Side-chain swaps in a minibinder against a Corynebacterium alpha/beta hydrolase

The starting design is an 87-residue minibinder, and the modelling cannot say with confidence how it sits on its target, an alpha/beta hydrolase family protein from Corynebacterium. All structures and binding effects here are computed estimates that only experiments could confirm.

Target sequence: MFEDFPIYSNGTKPGTLQRIILSGASHGGWLALVTALRHPGLIAGVVATCPIVDLSSYLATELGHKHRVEFPANPQHMDPATLLNSVNPIHLELLLVASEKDSIVQNQDLDSFCTHWKDIAGPVTLLRHEGGHYTPPSDEIEALEKQLLKFVTGQG

Starting binder: MSEEEKKREEKYKKVDKINDKLLKAADELSSDFYKMDEDEFDAKIEELKELAKEYIEASGYGNVALIYFDAKKFKPYPLDLFRILYR

Predicted complex (target, then binder):
Amino acid sequence: MFEDFPIYSNGTKPGTLQRIILSGASHGGWLALVTALRHPGLIAGVVATCPIVDLSSYLATELGHKHRVEFPANPQHMDPATLLNSVNPIHLELLLVASEKDSIVQNQDLDSFCTHWKDIAGPVTLLRHEGGHYTPPSDEIEALEKQLLKFVTGQG
Amino acid sequence: MSEEEKKREEKYKKVDKINDKLLKAADELSSDFYKMDEDEFDAKIEELKELAKEYIEASGYGNVALIYFDAKKFKPYPLDLFRILYR
Repeated sequence: MFEDFPIYSNGTKPGTLQRIILSGASHGGWLALVTALRHPGLIAGVVATCPIVDLSSYLATELGHKHRVEFPANPQHMDPATLLNSVNPIHLELLLVASEKDSIVQNQDLDSFCTHWKDIAGPVTLLRHEGGHYTPPSDEIEALEKQLLKFVTGQG
Repeated sequence: MSEEEKKREEKYKKVDKINDKLLKAADELSSDFYKMDEDEFDAKIEELKELAKEYIEASGYGNVALIYFDAKKFKPYPLDLFRILYR
């Protein structure tokens, strides 16, 4: 029922500034988290799909080391886990999508990050699926999409 | 074409242009962040935030603006929130 192109209307009155949601997967999820944590204000939430949340931990893995040139040489100022320690109290909502079978991003890191986020930054919704890093099972996609839509629109 | 259809088409054209700028800026950030110092990164983020404000103002309906970071090397499929909202 939404007529406006990539915009959700949640009944907000005309002329009122709306929520800005950042979104990304894996490397893009890392960038979305870094952006939100370094530039609060208009940003109301993040949708992070299988994100790299602890850059130091990721770069220590074999795969992370292989992709090191794709990240800053000195990562501590661009590491979501580290940045979360230095934010002032904010209300920044997080929806995190995780794969139970992810071989790239460690679920322990995601769990720890979500716990820390709840303590410092704001509400967290953690959604899990049984697919791979980028590939939710086809029979779970519709349910995941509904949850993402509810989060972005604020109707859930 | 009715007057309402004409207004909607003009609005979509304006919003679509801003959306193209947002996608381009996000793609540039994703591609170039490793070459940026913190000041350059922060400036690029402020550019994205200003484009998001333009997007919200152009829409006129008070909607959520979604900025999607698409790292060319990790392009996310099939769970693409941008596509979900765009449909």

Each mutant is built on the baseline, meaning the best design so far, and compared with it. Target residues are always labelled as such; the rest are the binder's.

I45V, in helix 2, ranks better and becomes the baseline. The binder now has a credible placement, with V45 against target T35 and H39. Valine keeps isoleucine's branched, nonpolar character with one carbon fewer, so it may fit a tight spot more easily, though there are no reliable earlier contacts to compare.

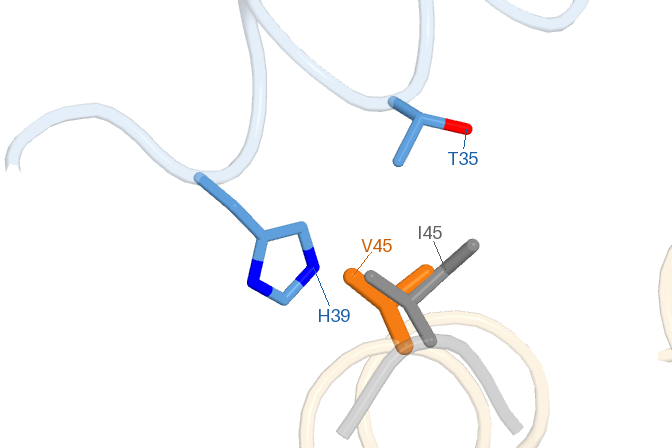
I45V beside target T35 and H39, with the old side chain gray, the new one orange and target residues blue. In every panel, a dashed line is a polar contact in that particular model; the text counts only contacts that most of the models share.

Y77G, in a loop, leaves computed binding about level and is not kept. The tyrosine only grazes target T49, Y134 and T135, so there is probably little to lose, and glycine still brushes target Y134. Elsewhere, F69 gains contact with target G28, while R83 loses its salt bridge to target E145.

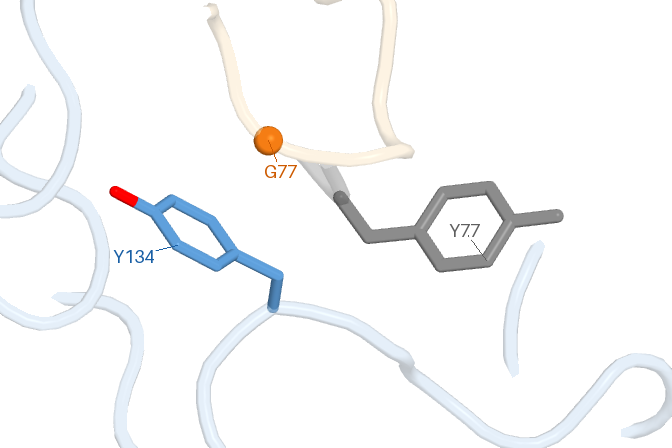
Y77G near target Y134, with the old binder laid onto the new pose.

E57V, in helix 2, ranks about the same, so the baseline stands. Neither side chain holds a lasting contact with the target, which may be why removing the charge matters so little. The L23 contact with target D4 and the E46 hydrogen bond to target H39 disappear without evident cost.

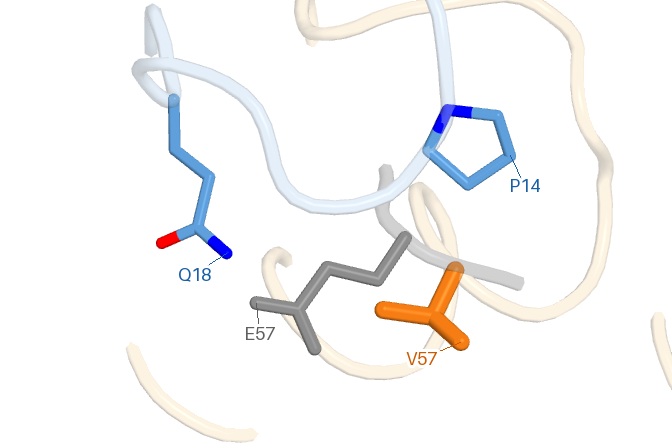
E57V shown with target P14 and Q18.

F41A, also in helix 2, is predicted to bind far worse. The phenylalanine ring nestles among target L31, V34, T35, R38 and M78, a largely nonpolar patch that a methyl group cannot cover. With alanine the binder can no longer be placed reliably, suggesting that the ring is an anchor.

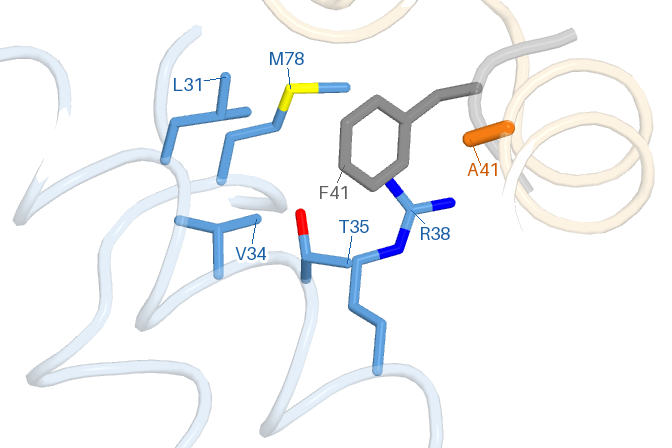
F41A among target L31, V34, T35, R38 and M78.

With Y34N, in helix 1, the ranking hardly moves, and tyrosine stays. Ring contact with target F71 gives way to a hydrogen bond to the backbone of target V69, possibly an even trade. L23, V64 and F74 also let go of target D4, R19 and H27, respectively.

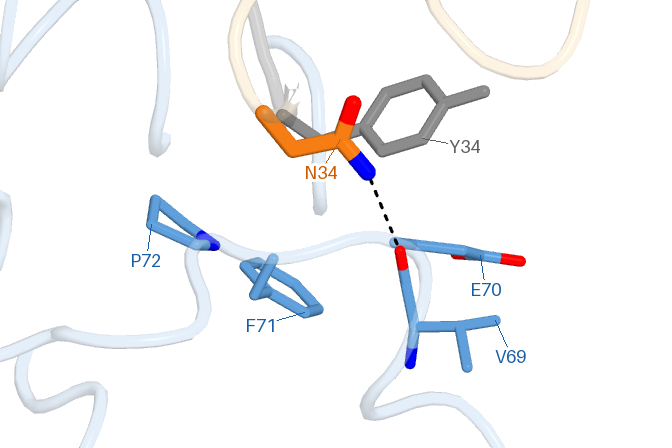
Y34N alongside target V69, E70, F71 and P72.

N63K, in the binder's strand, is roughly equal by the score and is not adopted. Asparagine hydrogen-bonds to target N10 and T12 and pairs backbone to backbone with target R19, whereas lysine only skims target Q18 and R19. The L23 contact with target D4 and the R83 salt bridge to target E145 go too. The contacts don't explain why these losses cost so little.

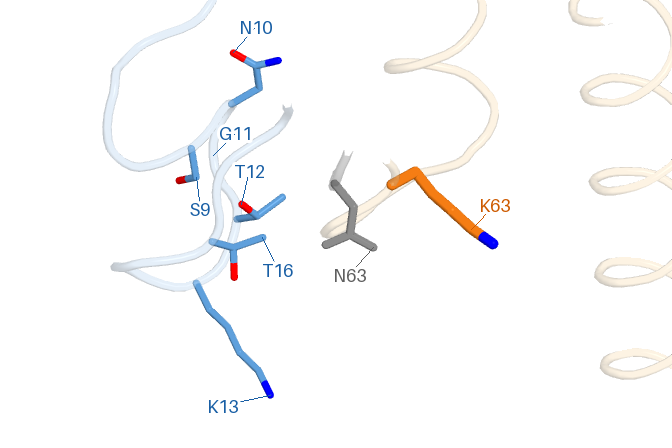
N63K with target S9, N10, G11, T12, K13 and T16.

Computed binding goes down with E38R in helix 2. The glutamate forms a salt bridge with target R38 and rests against target H77; with arginine, the binder's placement becomes uncertain. The likely cause is that two positive charges now meet where opposite charges attracted.

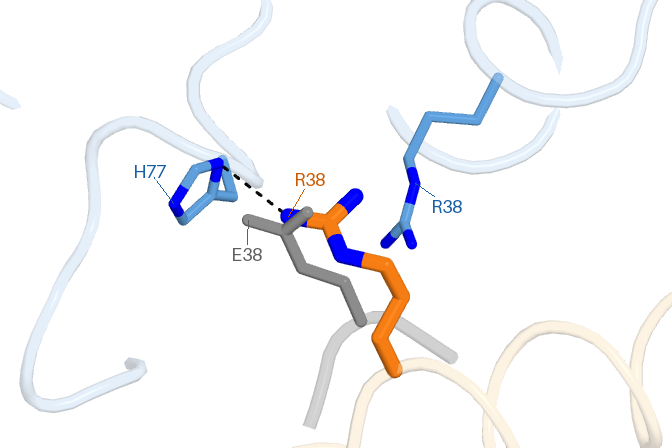
E38R with target R38 and H77.

Y68D, in the strand, ranks far better and is carried forward. Tyrosine lies against target S23 and G24, while aspartate keeps only the serine contact. The binder shifts, bringing F82 onto target V47 and L148 and taking L23 and F74 off target D4 and H27. Perhaps shedding the bulky ring lets the strand seat more comfortably, but this swap cannot separate size from charge.

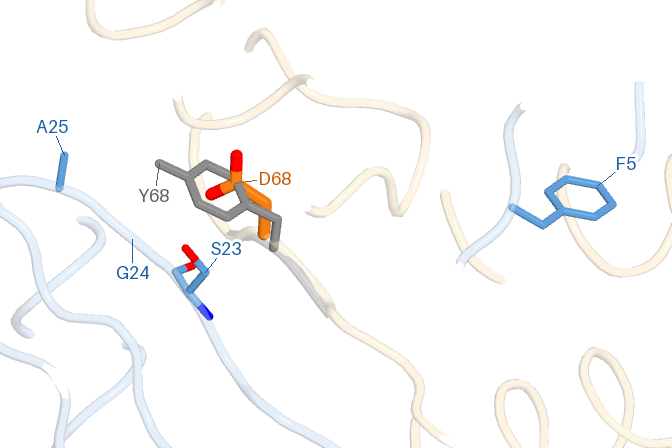
Y68D near target F5, S23, G24 and A25.

The loop swap G60N is inferior by the score. Glycine lightly touches target P14 and G15, while asparagine finds no stable partner. The pose moves, and although N63 gains contact with target T12, Y34 leaves target F71 and F82 leaves target V47. This loop may need glycine's small size or backbone freedom.

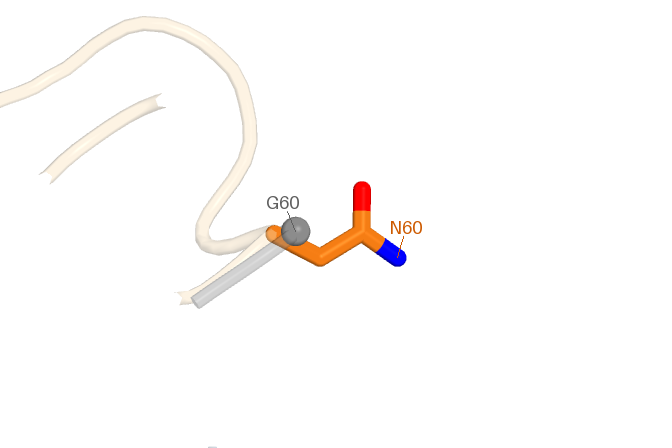
G60N, with the old binder laid onto the new pose and no target residue close enough to draw.

E46R, in helix 2, is predicted to bind better and joins the baseline. Glutamate makes only glancing contact with target H39, and arginine has no persistent contact, so the benefit looks indirect. L23 now meets target F5, Y55 hydrogen-bonds to that residue's backbone, and N63 hydrogen-bonds to target N10, while F82 leaves target V47 and L148. Altered charge balance on this acidic helix could contribute.

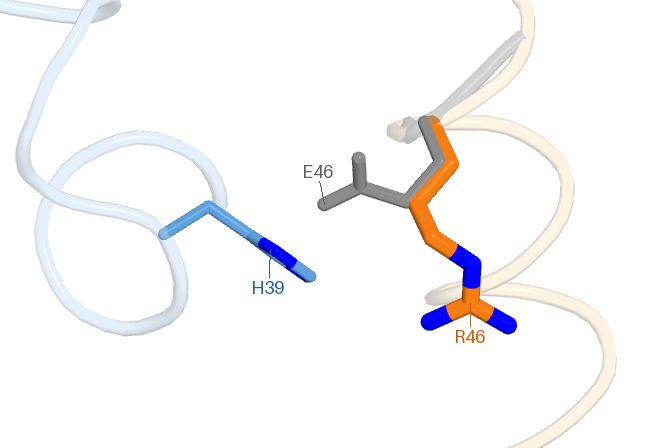
E46R near target H39.

L81I, in helix 3, makes no real difference to computed binding, so leucine remains. Neither isomer engages the target consistently in this comparison, which fits a neutral result, although Y77 picks up contact with target A25.

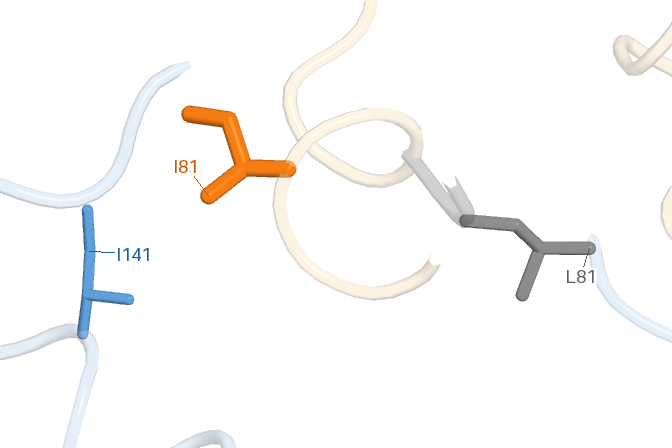
L81I near target I141, with the old binder laid onto the new pose.

The double mutant N19Q and G62A, in helix 1 and the loop before the strand, ranks far worse. N19 brushes target E3, D4 and F5, whereas Q19 lies against target F2. G62 makes a backbone hydrogen bond with target G15, whereas A62 sits against target P6. In the shifted pose, I56, I67 and D70 gain contacts, but K49, K53 and Y55 lose their hold on target I20, L17 and F5. An added methyl group may distort the approach to the strand, though neither swap can be blamed alone.

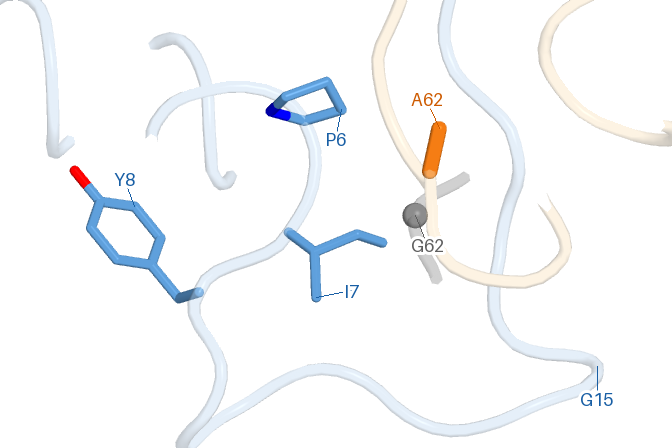
G62A with target P6, I7, Y8 and G15.

For L22F, in helix 1, computed binding goes down. Both side chains contact target F5, but with the larger ring L23 loses that same partner, and K49 and A52 come off target I43 and I20. Crowding is a plausible reason, and new contacts from Y34 to target E70 and I67 to target L22 apparently don't compensate.

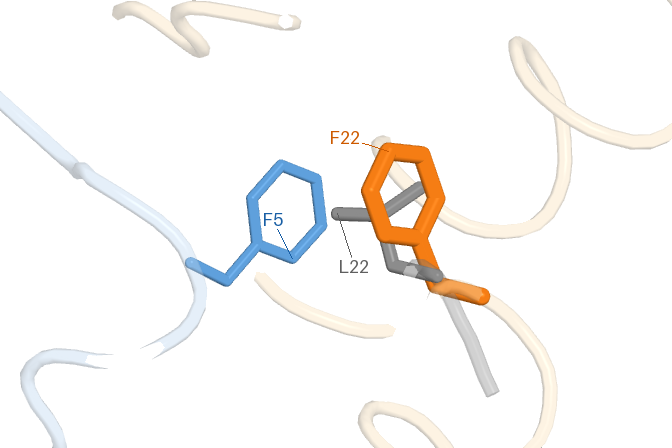
L22F beside target F5.

F33H in helix 1, together with A71I in the loop after the strand, is superior by the score, and both swaps are kept. F33 lies against target W30, L31 and P72; histidine retains the first two and adds contact and a hydrogen bond with target H27. A71 touches target F5, and the larger isoleucine reaches target D4 as well. Y34 and P76 also gain contacts with target E70 and Y134. A ring that can hydrogen-bond and a fuller nonpolar side chain both make chemical sense, but their contributions cannot be separated.

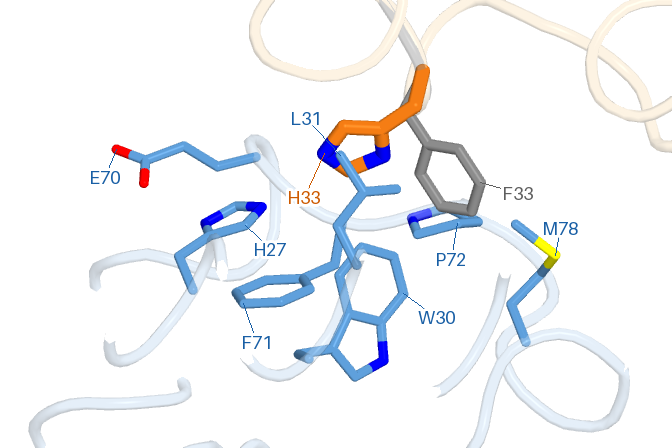
F33H among target H27, W30, L31, E70, F71, P72 and M78.

A65V, in the strand, ranks about level and is left out. The backbone hydrogen bonds to target R19 and I21 survive, as might be expected of strand-friendly valine, and the side chain adds contact with target L17. The binder shifts, giving N63 a hydrogen bond to target T12 but pulling L22, L23 and Y55 off target F5. Gains and losses may cancel.

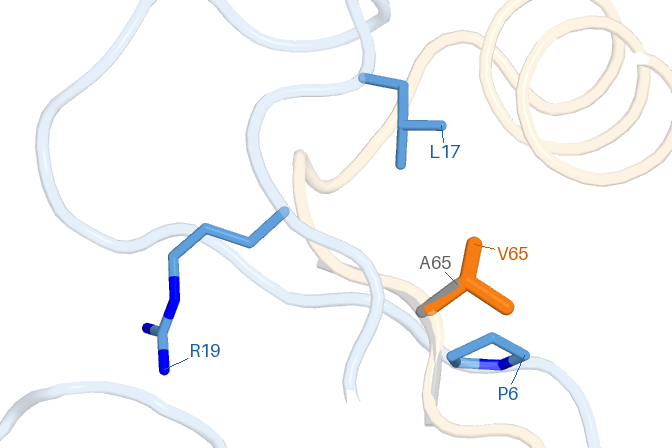
A65V with target P6, L17 and R19.

Combining Y34H in helix 1 with the loop swap K72E gives a mutant predicted to bind worse. Histidine keeps tyrosine's contacts with target E70 and F71, and position 72 has no lasting partner either way, so local contacts don't explain the drop or single out a swap. As the pose changes, I56, D70 and Y77 gain contacts, while L22 and L23 leave target F5 and K49 leaves target I43.

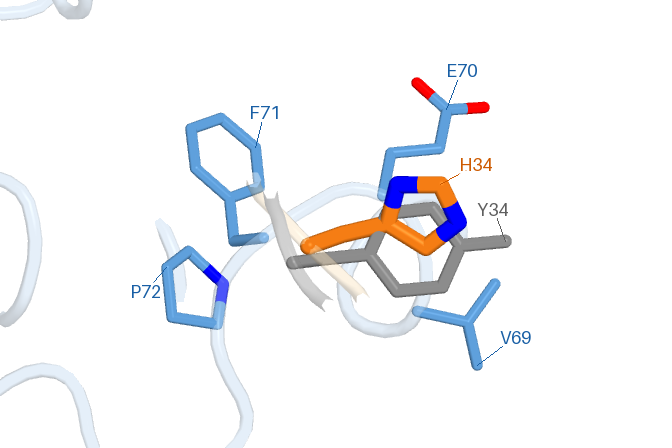
Y34H alongside target V69, E70, F71 and P72.

The best design overall is the F33H and A71I mutant, which also carries I45V, E46R and Y68D. It ranks far better than the start and has a confidently predicted interface.

Final binder: MSEEEKKREEKYKKVDKINDKLLKAADELSSDHYKMDEDEFDAKVRELKELAKEYIEASGYGNVALIDFDIKKFKPYPLDLFRILYR

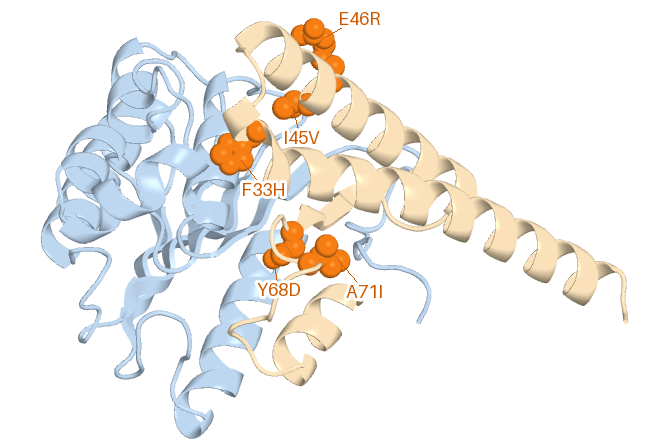
The whole final complex, with the target pale blue, the binder pale orange and the side chains that differ from the start as orange spheres.

For this target, the predictions favor a binder whose strand and flanking residues, G62 to F69, pair backbone to backbone with it, especially along target R19, I21 and S23. Beside that, they favor a helix offering a large nonpolar ring at 41 for the patch around target L31 and V34, an acid at 38 for target R38, and compact valine at 45. In the final model, D42 forms a second salt bridge to target R38.

They also prefer aspartate to tyrosine at 68, arginine to glutamate at 46, and histidine at 33 paired with isoleucine at 71, which joins L22, L23 and A26 around target F5. They argue against shrinking 41 to alanine, making 38 positive, enlarging 22 to phenylalanine or replacing glycine 60 with asparagine, and against the pairs N19Q with G62A and Y34H with K72E. The single swaps tried at 34, 57, 63, 65, 77 and 81 are tolerated but bring no predicted gain.